# Editing a minibinder against a Paenibacillus DMP19 domain protein

The target is the DNA mimic protein DMP19 C-terminal domain-containing protein from Paenibacillus, possibly just one domain of it.

Target sequence: MSNPKANINTWFPKESSTLSAEEIVDSVCSSIYEPENAAAREDVLKSPGFLREIMLLIDLDTELTMNGILGFLENSSGRYLLETIQALQHIGAAEDAEILEQIYQQLEITPAQRIKSPGLHEVSSFQDRYILNAEVLDGILRLSEALYLNTPDRNIFDNLVGYLSANRHLLDEELKKYSW

Starting minibinder, 76 residues: MKRERRFRIIKRDLRLLPRGFSYLDKLVKEFRELIENGENEEEIRVILKYIEQSAKNIAKLFKMFLELVFKVIRER

Computed backbone of the complex, before any changes:
Amino acid sequence: MSNPKANINTWFPKESSTLSAEEIVDSVCSSIYEPENAAAREDVLKSPGFLREIMLLIDLDTELTMNGILGFLENSSGRYLLETIQALQHIGAAEDAEILEQIYQQLEITPAQRIKSPGLHEVSSFQDRYILNAEVLDGILRLSEALYLNTPDRNIFDNLVGYLSANRHLLDEELKKYSW
Amino acid sequence: MKRERRFRIIKRDLRLLPRGFSYLDKLVKEFRELIENGENEEEIRVILKYIEQSAKNIAKLFKMFLELVFKVIRER
Repeated sequence: MSNPKANINTWFPKESSTLSAEEIVDSVCSSIYEPENAAAREDVLKSPGFLREIMLLIDLDTELTMNGILGFLENSSGRYLLETIQALQHIGAAEDAEILEQIYQQLEITPAQRIKSPGLHEVSSFQDRYILNAEVLDGILRLSEALYLNTPDRNIFDNLVGYLSANRHLLDEELKKYSW
Repeated sequence: MKRERRFRIIKRDLRLLPRGFSYLDKLVKEFRELIENGENEEEIRVILKYIEQSAKNIAKLFKMFLELVFKVIRER
């Protein structure tokens, strides 16, 4: 085990300290789904920090776009639901954080379904899905219609870029830990 | 001001589109199994909602891509 920590040098077209915050987010978005980056992505997801928040918010956007709220909750992104809510709060996307918090509360209605953490086990059949109640499902779908993807006035990536810019030195220090 | 999807995000969506189809295919197989096993109305209603959501998202992506591509082409 020569390098147990993630190395992300290939994620950026040049040293990340020379990139704008927007360019950093764009570069992560372009990189994290490459198959060769799967191990580094997993290591970053386990390490609290700015890079994890960037990845969590990119994953939120990806899953909402591809599969909707149900896919976000069911796939590996759902493993980090609470951390995703916290990331939205940190960047000032308060409306979207509140919507996901309300969705989280709907998942608490059925304790047996709540024992299965989102994204922690393989879903191989309908009976493995933790949302098996149509009324809870309808509530979650209705709440999700108010998320930023469905409104012209909100863009969580504008919030994220502003947050990263305001914390630029700390971001740069963190990214150096991954650039060996 | 940042209302348009950027080209990189569209490229991400196209790259990841096979995951959306794979997810939908899985849901349809589960629906077929429920029907073949005589499962109850509630389970059928739930799986159909999953399928509807997945299919709507895929359709929305193609509509969005088509509109953006046509705008770019016409402006040239």

The site is mostly helical, and two binder helices lie across it. Helix 1 pairs arginines with the target's acidic Asp26, Glu34 and Asp61, and sets a tyrosine against target Glu74. Helix 2 covers a greasier stretch that includes target Met66, Leu70, Phe126, Leu137 and Leu141.

All structures and binding outcomes here are computed, and none has been measured. Each candidate is made by editing the incumbent, the best binder so far, and is compared with it.

## Glutamate 43 to proline

Glutamate 43 to proline is predicted to be neutral. This helix 2 position trades packing on target Phe126 for target Tyr130. Proline usually strains a helix, but may be tolerated this near the helix's start. The starting design remains the incumbent.

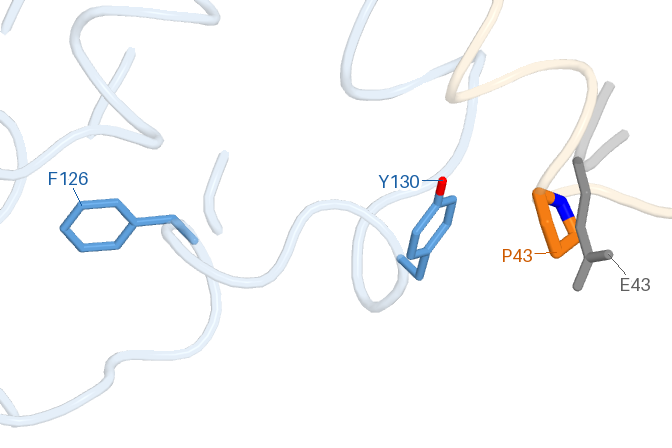
Glutamate 43 to proline, with the old side chain gray, the new one orange, and target Phe126 and Tyr130 blue. Each close-up shows one of several predicted models, with close polar atoms joined by dashes; a bond that most other predictions lack is treated as absent in the text.

## Asparagine 57 to threonine

With asparagine 57 to threonine, the modelled interface improves greatly. The asparagine, on helix 2, only grazes target residues Leu64 to Gly68, whereas threonine packs against Met66 and Asn67. Binder Gln53 also gains hydrogen bonds to the backbone of target Asn67 and Ile69. Threonine's compact, methyl-bearing branch may seat this part of the helix more snugly. The edit is carried forward.

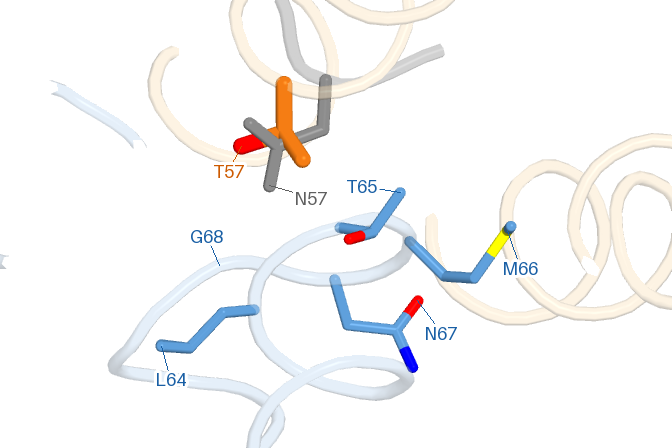
Asparagine 57 to threonine, beside target residues Leu64 to Gly68.

## Lysine 49 to isoleucine and glutamine 53 to histidine

Together, these helix 2 edits are expected to enhance affinity. Position 49 gives up a salt bridge to target Asp138, keeps Leu137 and adds Ala134, both suitable neighbours for isoleucine. Binder His53 retains only the Ile69 bond among glutamine's hydrogen bonds to the target backbone, but lies against Gly68, Ile69, Leu70 and Leu141.

Better packing may outweigh the lost polar contacts, though neither edit can be credited alone. Both enter the incumbent.

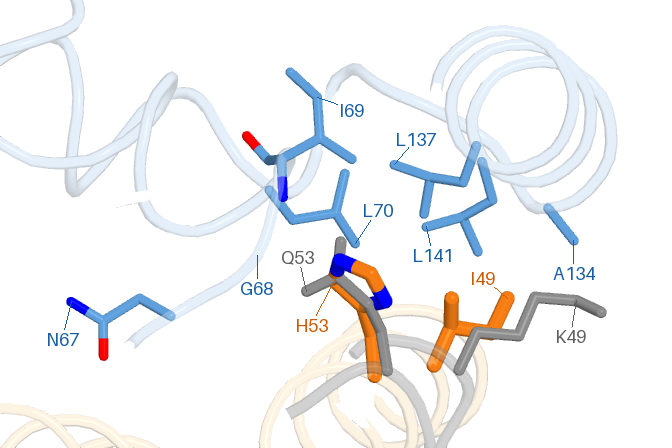
Lysine 49 to isoleucine and glutamine 53 to histidine, with target Ile69, Leu70, Ala134, Leu137 and Leu141.

## Glycine 20 to histidine

Glycine 20 to histidine is predicted to be strongly deleterious. The helix 1 glycine scarcely meets target Met66 and Asn67, while histidine packs against and hydrogen-bonds to both. However, binder His53 loses its packing on target Ile69. The ring may be too bulky for this gap, making contacts at the expense of the surrounding fit. Glycine stays.

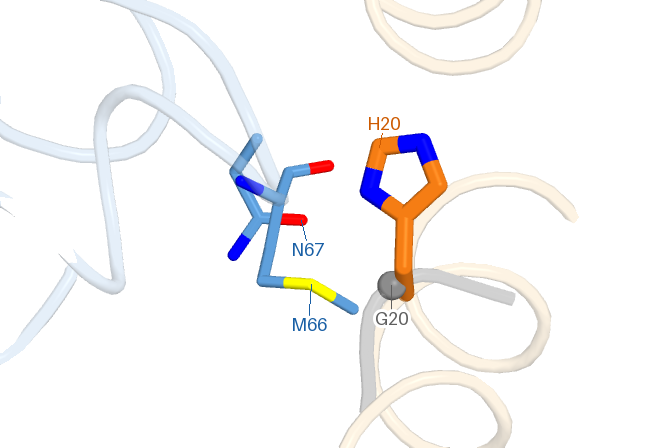
Glycine 20 to histidine, next to target Met66 and Asn67.

## Aspartate 13 to tryptophan

Aspartate 13 to tryptophan leaves predicted affinity about the same. On helix 1, aspartate rests against target Met66, but tryptophan only brushes Thr65. Binder Leu16 and Arg19 shift from target Tyr33 to Thr62 and Met66, respectively, so gains and losses may cancel. The incumbent stands.

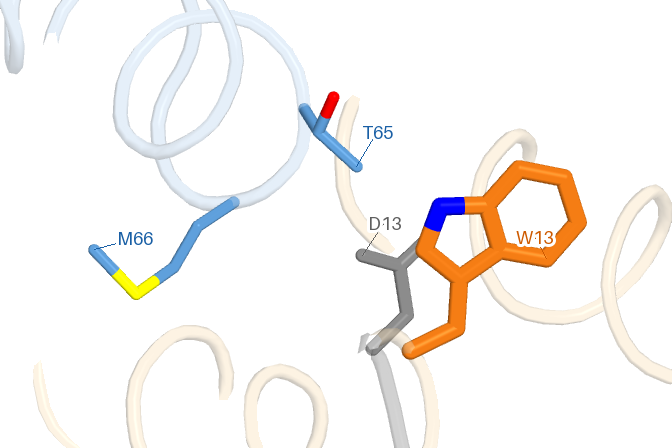
Aspartate 13 to tryptophan, near target Thr65 and Met66.

## Glutamate 43 to alanine

The modelled interface deteriorates sharply with glutamate 43 to alanine. The incumbent's glutamate lies against target Tyr130, but this candidate cannot be placed reliably, so its contacts are unknown. Proline was tolerated here in the starting design, which argues against a simple need for negative charge. The cause is unclear, and the edit is dropped.

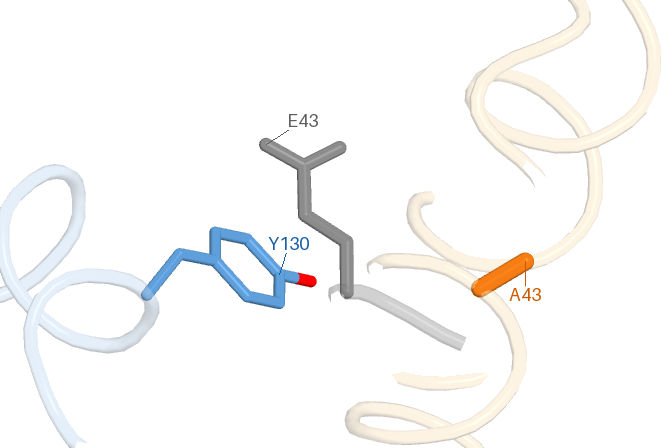
Glutamate 43 to alanine, laid onto the earlier design's pose beside target Tyr130.

## Tyrosine 50 to aspartate

Tyrosine 50 to aspartate is expected to reduce affinity. From helix 2, the ring spans target Leu70, Arg129 and Leu137. Aspartate keeps only Leu70 and brings a negative charge near target Glu74. Lost packing and repulsion probably both contribute, and binder Glu30 also loses its salt bridge to target Arg129. Tyrosine is retained.

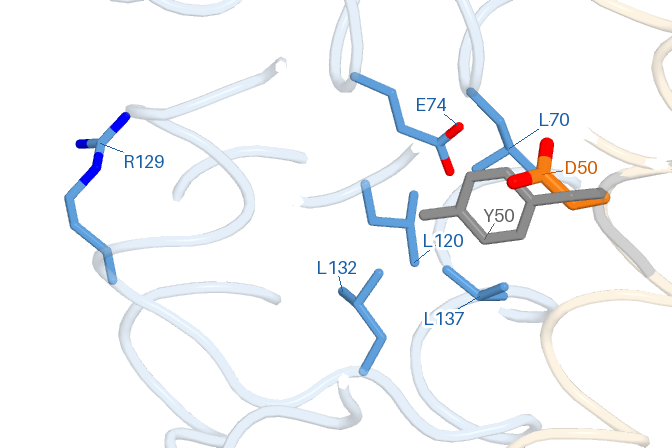
Tyrosine 50 to aspartate, among target Leu70, Glu74, Arg129 and Leu137.

## Tyrosine 23 to isoleucine

Changing tyrosine 23 to isoleucine is predicted to be deleterious. This helix 1 tyrosine covers target Asn67, Gly71 and Glu74 and hydrogen-bonds to the glutamate. Isoleucine makes only glancing contacts, presumably because it is shorter, and has no hydroxyl to offer. The incumbent is unchanged.

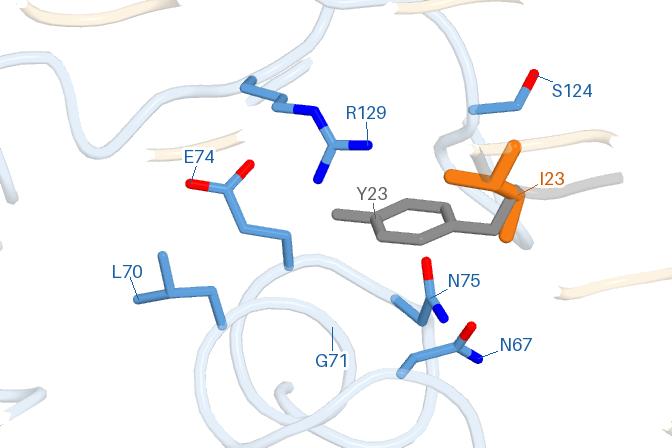
Tyrosine 23 to isoleucine, with target Asn67, Gly71, Glu74, Ser124 and Arg129.

## Tyrosine 50 to phenylalanine and histidine 53 to aspartate

This pair is predicted to be neutral. Binder Phe50 keeps tyrosine's partners and adds target Glu74 and Phe126. Binder Asp53 loses packing on target Gly68 and Ile69, and its backbone hydrogen bond goes to Leu70 instead of Ile69. The ring at 50 may matter more than the hydroxyl, although one edit could be masking the other. Neither is kept.

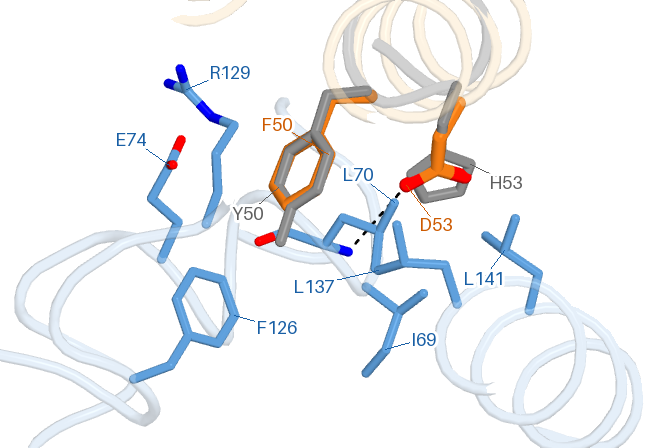
Tyrosine 50 to phenylalanine and histidine 53 to aspartate, with target Ile69, Leu70, Glu74, Phe126 and Leu141.

## Valine 46 to glycine and histidine 53 to threonine

With these two helix 2 edits, the modelled interface deteriorates. Valine nestles among target Arg129, Tyr130, Asn133 and Leu137, whereas glycine hardly reaches the surface. Threonine holds target Leu70 and Leu141 but loses Gly68 and Ile69, including the backbone hydrogen bond. Either loss could be responsible, as could glycine loosening the helix. Both edits are discarded.

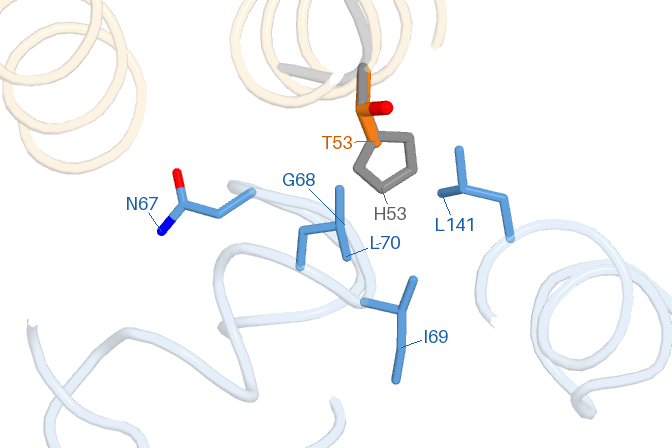
Histidine 53 to threonine, with target Gly68, Ile69, Leu70 and Leu141.

## Lysine 26 to valine

Lysine 26 to valine is expected to reduce affinity. In the incumbent, this helix 1 lysine forms a salt bridge with target Glu74 while sitting near the positive Arg129. Valine makes no lasting contact, and the bridge from binder Glu30 to target Arg129 also goes. Lysine's attraction seems to outweigh its repulsion, and it stays.

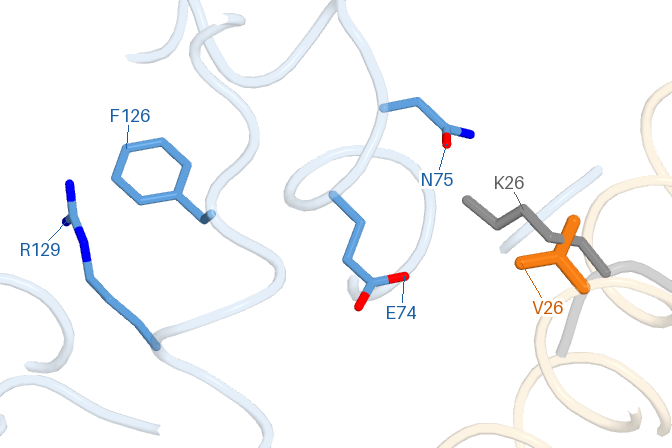
Lysine 26 to valine, near target Glu74, Asn75, Phe126 and Arg129.

## Lysine 26 to glycine

Lysine 26 to glycine is predicted to be deleterious too. Glycine has no stable target contact, but this time binder Glu30 keeps its salt bridge. Both replacements lose the pairing with target Glu74, making that the likeliest shared cause. The incumbent holds.

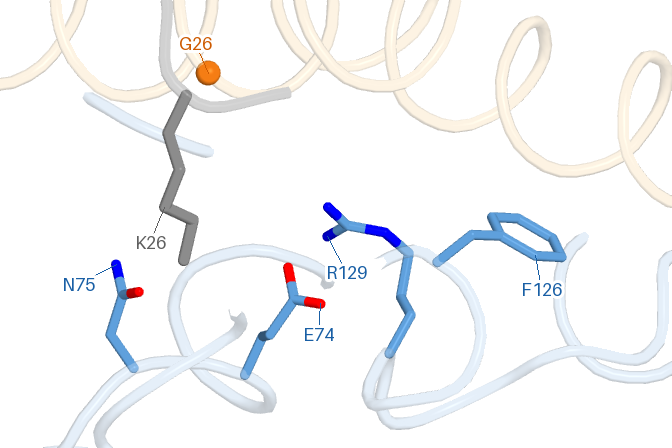
Lysine 26 to glycine, near target Glu74, Asn75, Phe126 and Arg129.

## Methionine 1 to tyrosine and aspartate 13 to serine

The modelled interface deteriorates when these edits are combined. Position 1, in the binder's terminal loop, makes no consistent target contact with either side chain. Serine only skims target Met66, where aspartate packed. Tryptophan lost that packing without penalty, so the contacts offer no clear explanation, and neither edit can be singled out. Neither is carried forward.

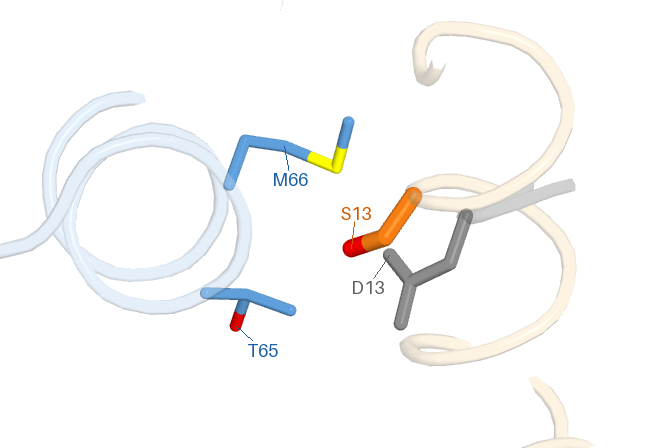
Aspartate 13 to serine, near target Thr65 and Met66.

## Aspartate 13 to tyrosine

Aspartate 13 to tyrosine is predicted to be beneficial. Tyrosine itself gives up target Met66 and only grazes Thr65. Nearby, binder Leu16 gains target Thr65 and binder Arg19 gains target Met66, while binder Arg5 loses target Phe157 and Asp158.

The benefit may come indirectly from helix 1 settling differently. Tryptophan made a similar light contact with no gain, so aromatic bulk alone does not explain it. This candidate becomes the incumbent.

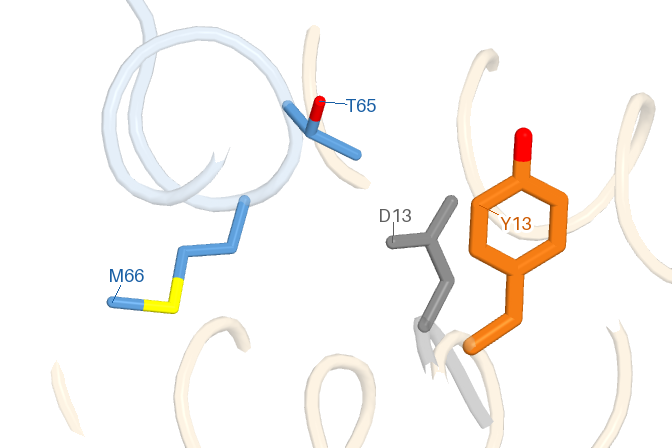
Aspartate 13 to tyrosine, near target Thr65 and Met66.

## Valine 46 to tryptophan

Valine 46 to tryptophan is expected to reduce affinity substantially. Tryptophan keeps target Tyr130, Asn133 and Leu137 and exchanges Arg129 for Ala134. Further along the helix, binder Ile49 loses target Ala134, and binder His53 no longer packs against target Ile69. The large indole may prop helix 2 away from the surface. Valine remains.

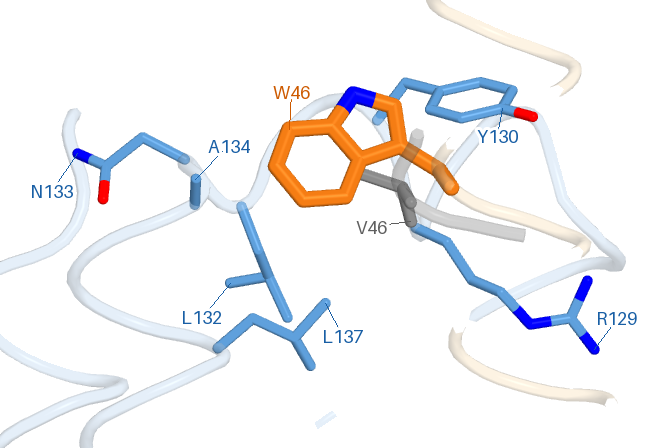
Valine 46 to tryptophan, among target Arg129, Tyr130, Asn133, Ala134 and Leu137.

## Alanine 55 to glycine

The modelled interface is essentially unchanged by alanine 55 to glycine. Neither residue engages the target from this helix 2 position, and no other contacts shift. The incumbent keeps alanine.

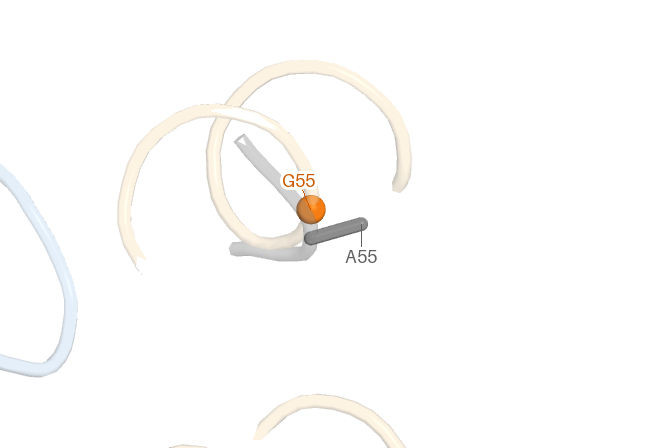
Alanine 55 to glycine, with no target residue close enough to draw.

## Arginine 19 to leucine

Arginine 19 to leucine is predicted to be neutral. Both side chains reach from helix 1 to target Met66, which suggests that this contact uses arginine's hydrocarbon stem more than its charge. The edit is not adopted.

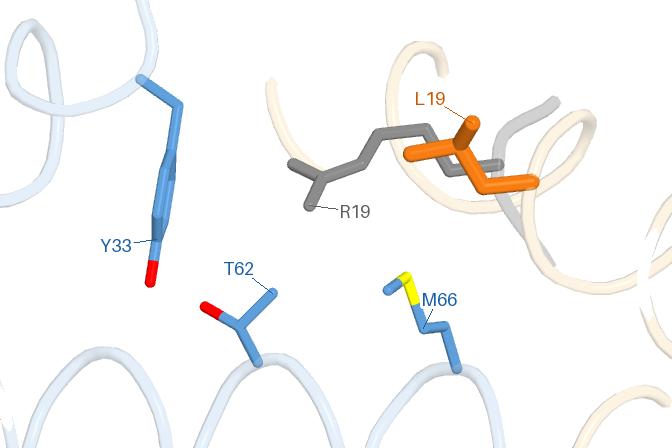
Arginine 19 to leucine, with target Tyr33, Thr62 and Met66.

## Leucine 16 to glutamate

With leucine 16 to glutamate, the modelled interface deteriorates. Leucine, on helix 1, covers target Thr65 and Met66. Glutamate lies against target Tyr33 and Thr62 instead, and binder Arg19 also leaves Met66. A carboxylate is probably a poor substitute for nonpolar cover over methionine, even though binder Arg5 regains its salt bridge to target Asp158. Leucine is kept.

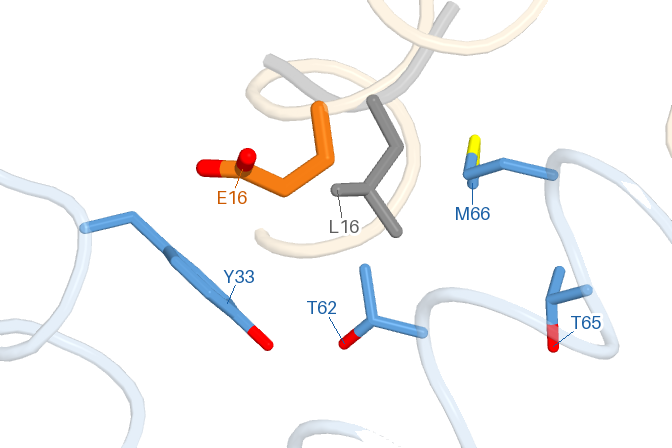
Leucine 16 to glutamate, with target Tyr33, Thr62, Thr65 and Met66.

## The final design

The overall best design carries aspartate 13 to tyrosine, lysine 49 to isoleucine, glutamine 53 to histidine and asparagine 57 to threonine. Its interface is modelled with confidence and is predicted to be far better than the starting one.

Final sequence: MKRERRFRIIKRYLRLLPRGFSYLDKLVKEFRELIENGENEEEIRVILIYIEHSAKTIAKLFKMFLELVFKVIRER

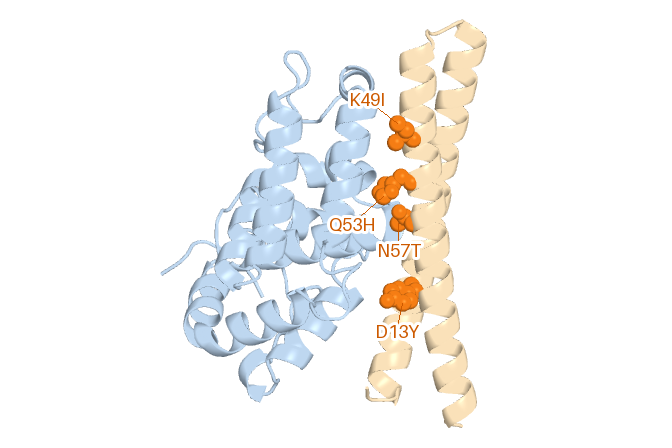
The whole final complex, with the target pale blue, the binder pale orange and side chains that differ from the start as orange spheres.

## What this target wants from a binder

On binder helix 2, the predictions favor a close fit along target Met66 to Leu70 and around Leu137. Binder Thr57 gives the clearest single gain, while Ile49 and His53 help as a pair. Position 50 appears to want an aromatic ring and position 46 a modest hydrophobic side chain such as valine.

On binder helix 1, they favor Tyr23 for packing and hydrogen bonding at target Glu74, and nonpolar Leu16 over target Thr65 and Met66. Lysine is preferred at 26, although its salt bridge to target Glu74 is not evident in the final model. Tyrosine at 13 helps, probably indirectly. Binder positions 19 and 55 tolerate the replacements tried.

The predictions argue against bulk at binder positions 20 and 46, acidic residues at 16 and 50, shorter side chains at 23 and 26, and, for unclear reasons, alanine at 43.